Researcher: The starting design is an antibody Fv against a NUDIX domain-containing protein from a Candidatus Lokiarchaeota archaeon.

Target: MSKNRKERKFPRITIDSIVDLGDSIVLIKRLNPPFEGQWAIPGGFIELGERVEDAVIRETKEETGLDVRIKNIFNVYSDPNRDPRGHTITLVYICDNIGNADKNLKANTDAEEVRIFKKEEIQNLKLAFDHSKILNDYLNNIK

Starting design: VH: EVKLHQSGAELVNPGASVKISCKAPGYIFNDGPMEWVKQRPGHGLEWIGEINPHIGETNYNEKFKDKATFTADTSSNTAYMQLSSLTSDDSAVYYCAKGGFKYWGQGTTVTVSS VL: DIELTQSPSSMYASLGERVTITCKASQDVLSDLNWFQQKPGKSPKTLIYHASKLKDGVPSRFSGSGSGQDYSLIISSLEFEDMGIYYCLQDFQIPTTFGGGTKLELK

Folding the sequences together gives this model.
Amino acid sequence: MSKNRKERKFPRITIDSIVDLGDSIVLIKRLNPPFEGQWAIPGGFIELGERVEDAVIRETKEETGLDVRIKNIFNVYSDPNRDPRGHTITLVYICDNIGNADKNLKANTDAEEVRIFKKEEIQNLKLAFDHSKILNDYLNNIK
Amino acid sequence: EVKLHQSGAELVNPGASVKISCKAPGYIFNDGPMEWVKQRPGHGLEWIGEINPHIGETNYNEKFKDKATFTADTSSNTAYMQLSSLTSDDSAVYYCAKGGFKYWGQGTTVTVSS
Amino acid sequence: DIELTQSPSSMYASLGERVTITCKASQDVLSDLNWFQQKPGKSPKTLIYHASKLKDGVPSRFSGSGSGQDYSLIISSLEFEDMGIYYCLQDFQIPTTFGGGTKLELK
């Protein structure tokens, strides 16, 4: 018990919200590095003391202007290198939009732009982080 | 002033392989994929493809899928492009680019001798 | 693949002249369009990114405009150092594609 204790380091946790509008998905354009100017799934870091489900709803509203209902968790992506900012685990949720997405869509300070994309557009779209893998996994799953 | 540094010019025999390096400052290297571009007279600029260095994800232009292979070394902030089975059509200047093409390397001339 | 068509393919201009170069995309690229300059024997130098954003260190005589499929690079008052070839590129979808270039020469 006499060893000096090293400060514990933990992976960070984010959520990513696939807002599925049927034939389309909502993406945001990143405002800041890393991947500045590239499209991404809406998401962000979970805050201390916050439930994951609350983070999904909060981050989706902040980045897209949309109120959403969680349909289900899709998957967890945990490659230690997936986020160049440091070891980050993301929980990916499928969300339904509440209300009219066309009228409520609005970017915030963490996104340069938000837009609705047809699902067939996604395959060739340049995406941040591992989001190409995430969306391809999702789109192949719902065939 | 951001600098991407590419390896030097190569003179190689037909059928051989060559490996071009591109080193970036760490904060640039971490900012999205490394892009690779070919330029030769009469053919304009052609995107070869890209690598996301941290996860190893690659996207290749179909024209170069059997020609180019991308790798990266995150500990040295260096990306690599290997060109295989070289022919005279592979003689060109090759560029790396980063930051959504905001930053370009100085170019690497590859000459395939006859 | 998204095709980019630049106009003109070449032009002559006088010092102090306003120069406009256009780039038309075959589909909407959502302003994911860059402009770069290349001088003979030199590497590309980015001027404008995201259609209209001036890269740090580029003279303010350069500007970009446009949206959707139609984009322009503008040099408000041509200087001798502006001679070279100008290219657009789209970074919206893979494969990344380039315009054919516009050669700018002194009259």

How does it sit?

Modeller: All structures and binding effects here are predictions, not experimental findings. Numbering is sequential along each chain; HC and LC mark the binder's heavy and light chains, and unmarked residues are the target's. HC Glu35, HC Glu50 and LC Asp91 form salt bridges with Lys126. The heavy chain covers loop residues Phe35 and Pro84, while the light chain reaches Lys29, Arg115, Phe117 and Asn124.

Researcher: LC Phe92, in CDR-L3, rests against Phe117 and Leu125. Leucine in its place: keep or toss?

Modeller: Keep; predicted binding improves, making this the incumbent. Leucine gives up Phe117, retains Leu125 and gains a backbone-to-backbone hydrogen bond with Lys126. The smaller side chain may let the loop settle closer.

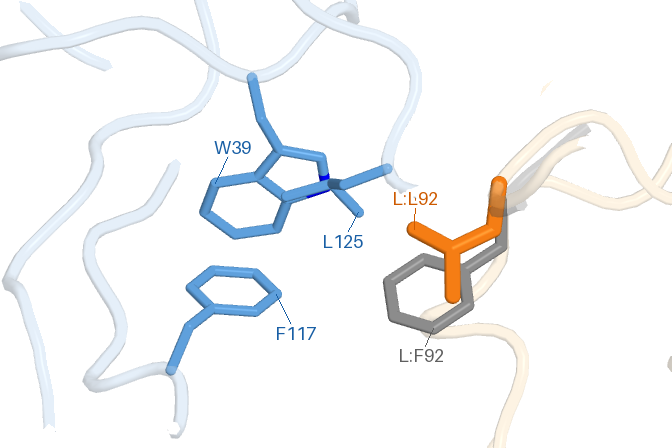
Leucine (orange) in place of LC Phe92 (gray), with target Trp39, Phe117 and Leu125 (blue). Each close-up shows one of several predicted models, with close polar atoms joined by dashes; the text counts only contacts that most of the models share.

Researcher: LC Asp28, in CDR-L1, has no lasting target contact. Does tyrosine there enhance binding?

Modeller: No, it reduces predicted binding. Tyrosine finds no stable partner either, so the contacts leave the drop unexplained.

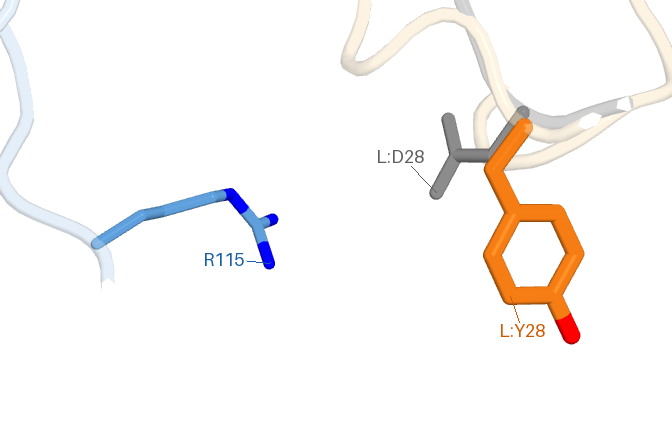
Tyrosine in place of LC Asp28, with Arg115.

Researcher: HC Gly32, in CDR-H1, grazes Phe35 and Gln38. Evaluate valine in its place.

Modeller: It probably underperforms the incumbent. Valine holds no target contact, HC Ile55 leaves Asp130, and LC Asp32 loses its salt bridge with Lys29. Adding a side chain may shift how the binder sits.

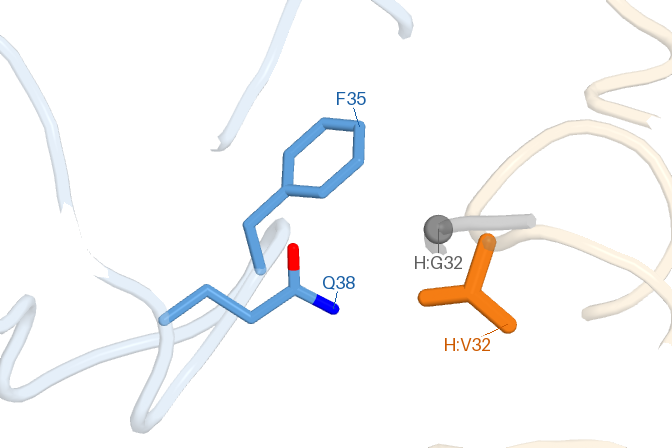
Valine in place of HC Gly32, with Phe35 and Gln38.

Researcher: HC His54, in CDR-H2, lies against Asn81 and Pro84. How does phenylalanine stack up against the incumbent?

Modeller: Ahead in predicted binding, so it carries forward. The partners are unchanged, but a less polar ring plausibly suits the proline better. The gain comes despite HC Asp31 now sitting near the like-charged Glu36.

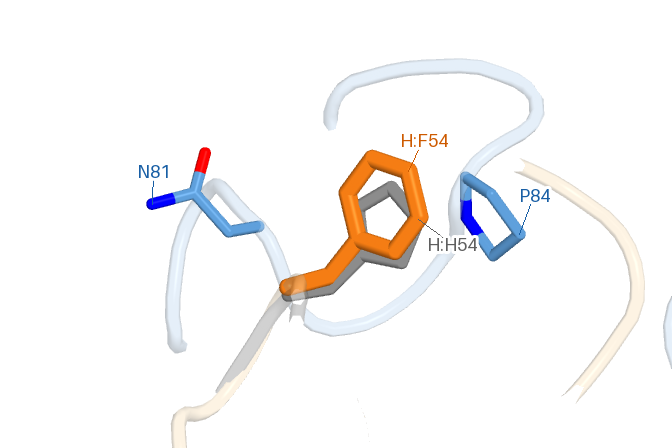
Phenylalanine in place of HC His54, with Asn81 and Pro84.

Researcher: LC Leu30, in CDR-L1, contacts Trp39, Arg115 and Phe117, and its backbone hydrogen-bonds to Lys29. Say whether alanine raises binding.

Modeller: It does in the prediction, and joins the incumbent. Only the Phe117 contact goes, while LC Asp28 gains a salt bridge with Arg115. Trimming the side chain may make room for that pairing.

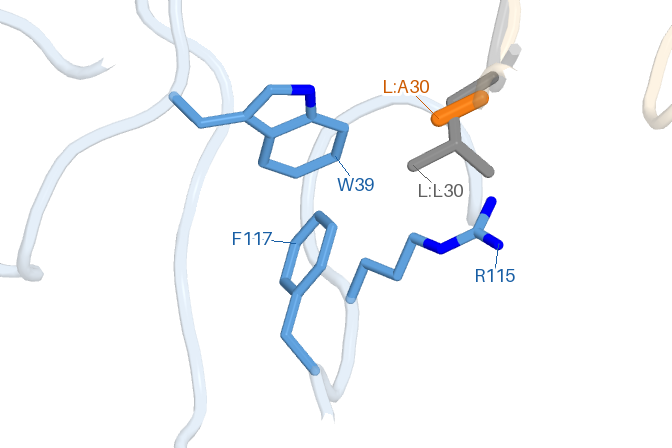
Alanine in place of LC Leu30, with Trp39, Arg115 and Phe117.

Researcher: HC Asn30, in CDR-H1, leans on Pro84. Keep or toss threonine in its place?

Modeller: Either; predicted binding is about the same, so asparagine stays. Threonine also meets Pro84, suggesting either small polar side chain serves.

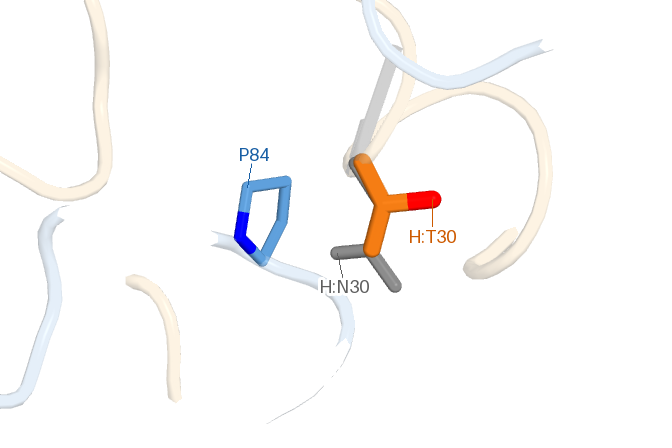
Threonine in place of HC Asn30, with Pro84.

Researcher: LC Ile94, in CDR-L3, touches Asn124 and Lys126 and shares a backbone hydrogen bond with Asn124. Does proline enhance binding?

Modeller: No, predicted binding falls sharply. Only the Lys126 contact survives. Proline has no backbone NH to donate and restricts the loop's shape, either of which could break the pairing with Asn124.

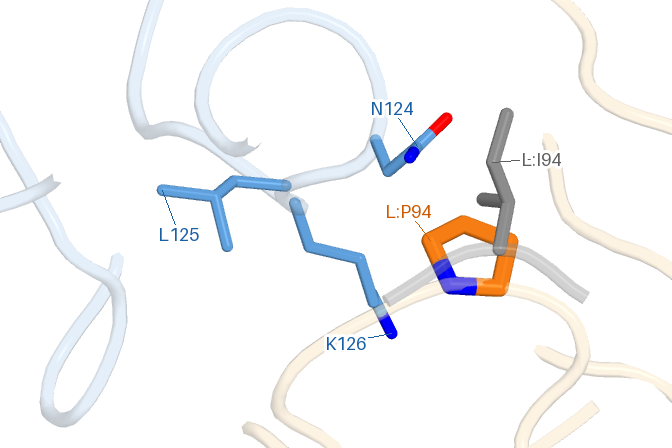
Proline in place of LC Ile94, with Asn124, Leu125 and Lys126.

Researcher: HC Asn52, in CDR-H2, now only brushes Phe35 and Phe129. Evaluate arginine there.

Modeller: It probably underperforms the incumbent. Arginine hydrogen-bonds to the backbones of Leu127 and Phe129, but HC Lys102 loses its salt bridge with Glu36. Accommodating the long side chain may cost more than the new bonds return.

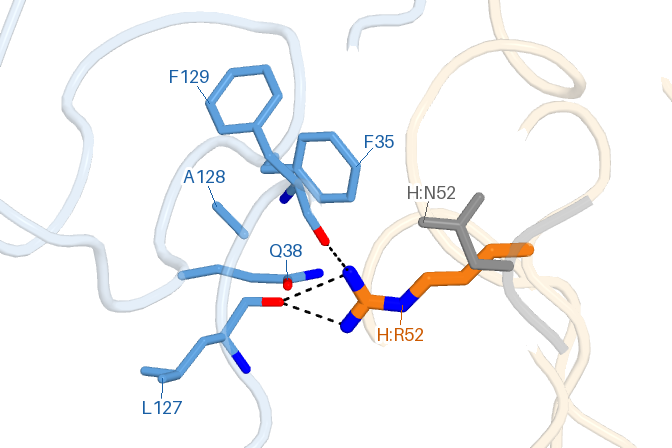
Arginine in place of HC Asn52, with Phe35, Leu127 and Phe129.

Researcher: LC Asp28 now pairs with Arg115. How does tryptophan in its place stack up?

Modeller: Behind the incumbent in predicted binding. Tryptophan makes no lasting contact, and LC Gln93 comes away from Asn124. Losing the salt bridge may contribute, but tyrosine fell behind before that bridge existed, so large rings may simply be unsuitable here.

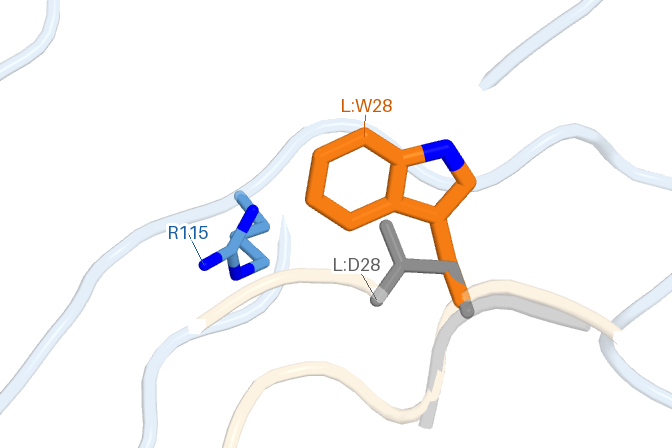
Tryptophan in place of LC Asp28, with Arg115.

Researcher: Back to HC Asn52 and its light touch on Phe35 and Phe129. Say whether glycine raises binding.

Modeller: It doesn't; it lowers predicted binding greatly. Glycine loses both contacts, though they seem too faint to explain so much. Asparagine may support the loop's shape in a way neither glycine nor arginine does.

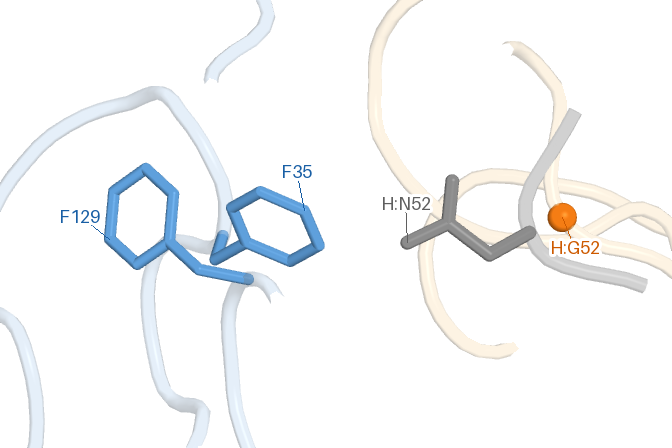
Glycine in place of HC Asn52, with Phe35 and Phe129.

Researcher: LC Asp32, in CDR-L1, has a salt bridge with Lys29 and a hydrogen bond to Trp39. Arginine instead: keep or toss?

Modeller: Toss; predicted binding worsens. Arginine lies along Gly37, Gln38 and Trp39 and hydrogen-bonds to the Gly37 backbone. That apparently cannot replace an acid suited to both the lysine's charge and the tryptophan's NH.

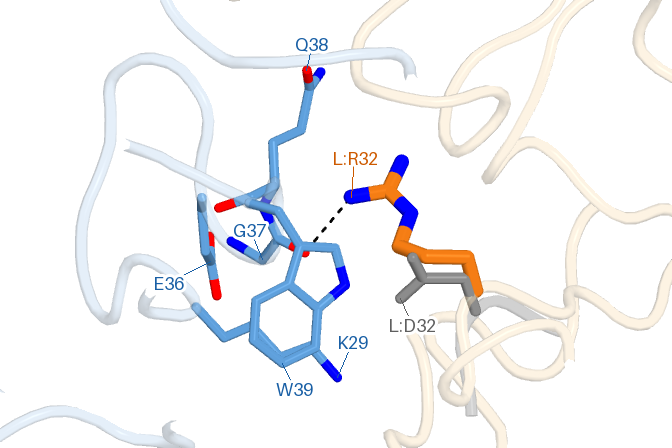
Arginine in place of LC Asp32, with Lys29, Gly37, Gln38 and Trp39.

Researcher: HC Phe54 sits against Asn81 and Pro84. Does returning to histidine enhance binding?

Modeller: No, it reduces predicted binding. Histidine now only skims both residues, supporting the idea that this patch prefers a nonpolar ring.

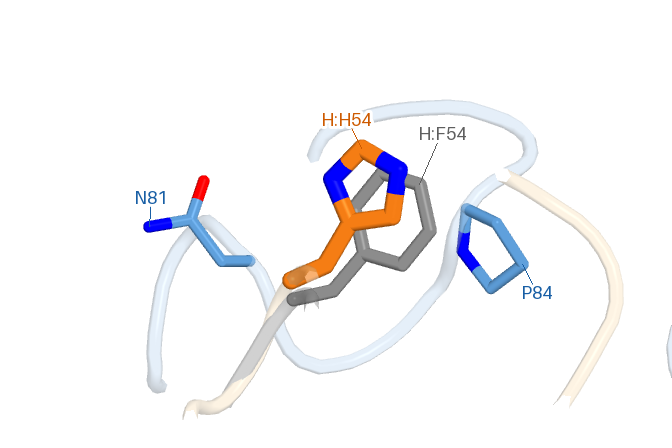
Histidine in place of HC Phe54, with Asn81 and Pro84.

Researcher: HC Gly32 still just grazes Phe35 and Gln38. Evaluate asparagine in its place.

Modeller: It probably underperforms the incumbent, although it hydrogen-bonds to Gln38 and HC Ile55 picks up Phe129. Those gains don't explain the decline. Since valine also fell short, the loop may need glycine's small size or backbone freedom.

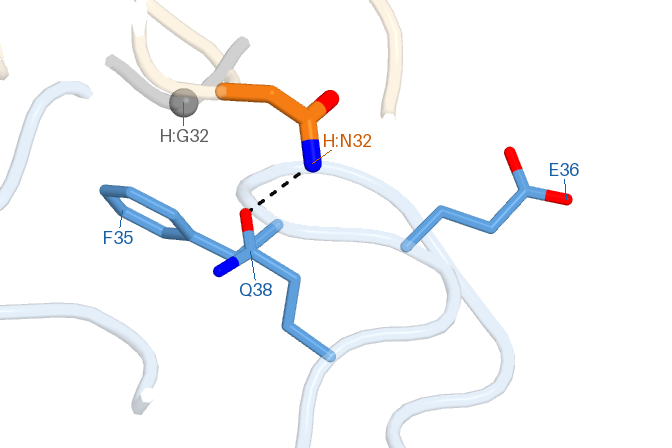
Asparagine in place of HC Gly32, with Phe35, Glu36 and Gln38.

Researcher: LC Asp32 still holds Lys29 and Trp39. How does tyrosine there stack up?

Modeller: Far behind in predicted binding. The binder's placement is too uncertain to describe new contacts. Like arginine, tyrosine adds bulk and removes the negative charge, and both could matter.

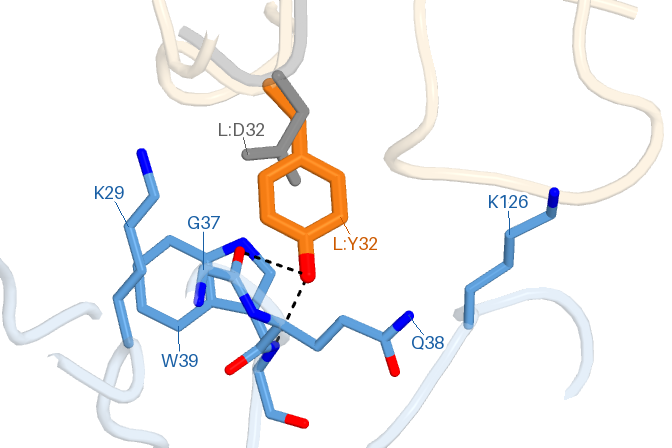
Tyrosine in place of LC Asp32, with Lys29, Trp39 and Lys126.

Researcher: Which design is best overall?

Modeller: The incumbent, with three swaps: leucine in place of LC Phe92, phenylalanine in place of HC His54 and alanine in place of LC Leu30. It is predicted to bind far better than the start, with a confidently modelled interface.

Final design: VH: EVKLHQSGAELVNPGASVKISCKAPGYIFNDGPMEWVKQRPGHGLEWIGEINPFIGETNYNEKFKDKATFTADTSSNTAYMQLSSLTSDDSAVYYCAKGGFKYWGQGTTVTVSS VL: DIELTQSPSSMYASLGERVTITCKASQDVASDLNWFQQKPGKSPKTLIYHASKLKDGVPSRFSGSGSGQDYSLIISSLEFEDMGIYYCLQDLQIPTTFGGGTKLELK

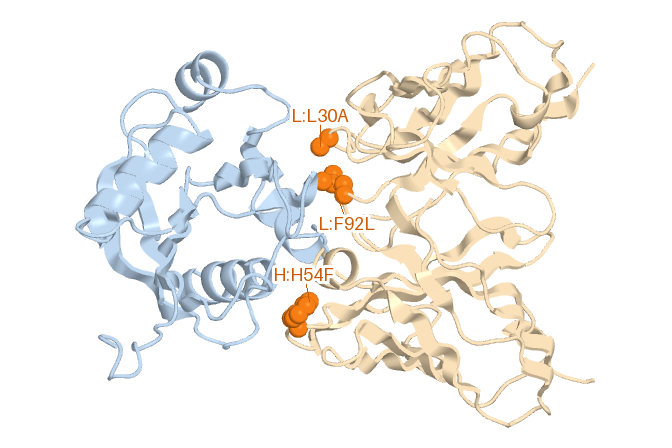
The final complex, with the target pale blue, the binder pale orange and the changed side chains as orange spheres.

Researcher: What does this target want from a binder?

Modeller: The predictions favor acids facing its basic residues: LC Asp32 at Lys29 and LC Asp28 at Arg115. HC Glu35, HC Glu50 and LC Asp91 surround Lys126, and HC Lys102 pairs with Glu36, though those positions go untested.

They also favor a nonpolar ring at HC 54 against Pro84, alanine at LC 30, and leucine at LC 92, whose backbone joins that of LC Ile94 in bonding to the stretch from Asn124 to Lys126. Direct contact with Phe117 appears dispensable, and HC 30 accepts asparagine or threonine.

They argue against proline at LC 94, bulky replacements for the CDR-L1 aspartates, and replacing HC Gly32 or HC Asn52, however faint their contacts. A new hydrogen bond alone does not ensure better predicted binding.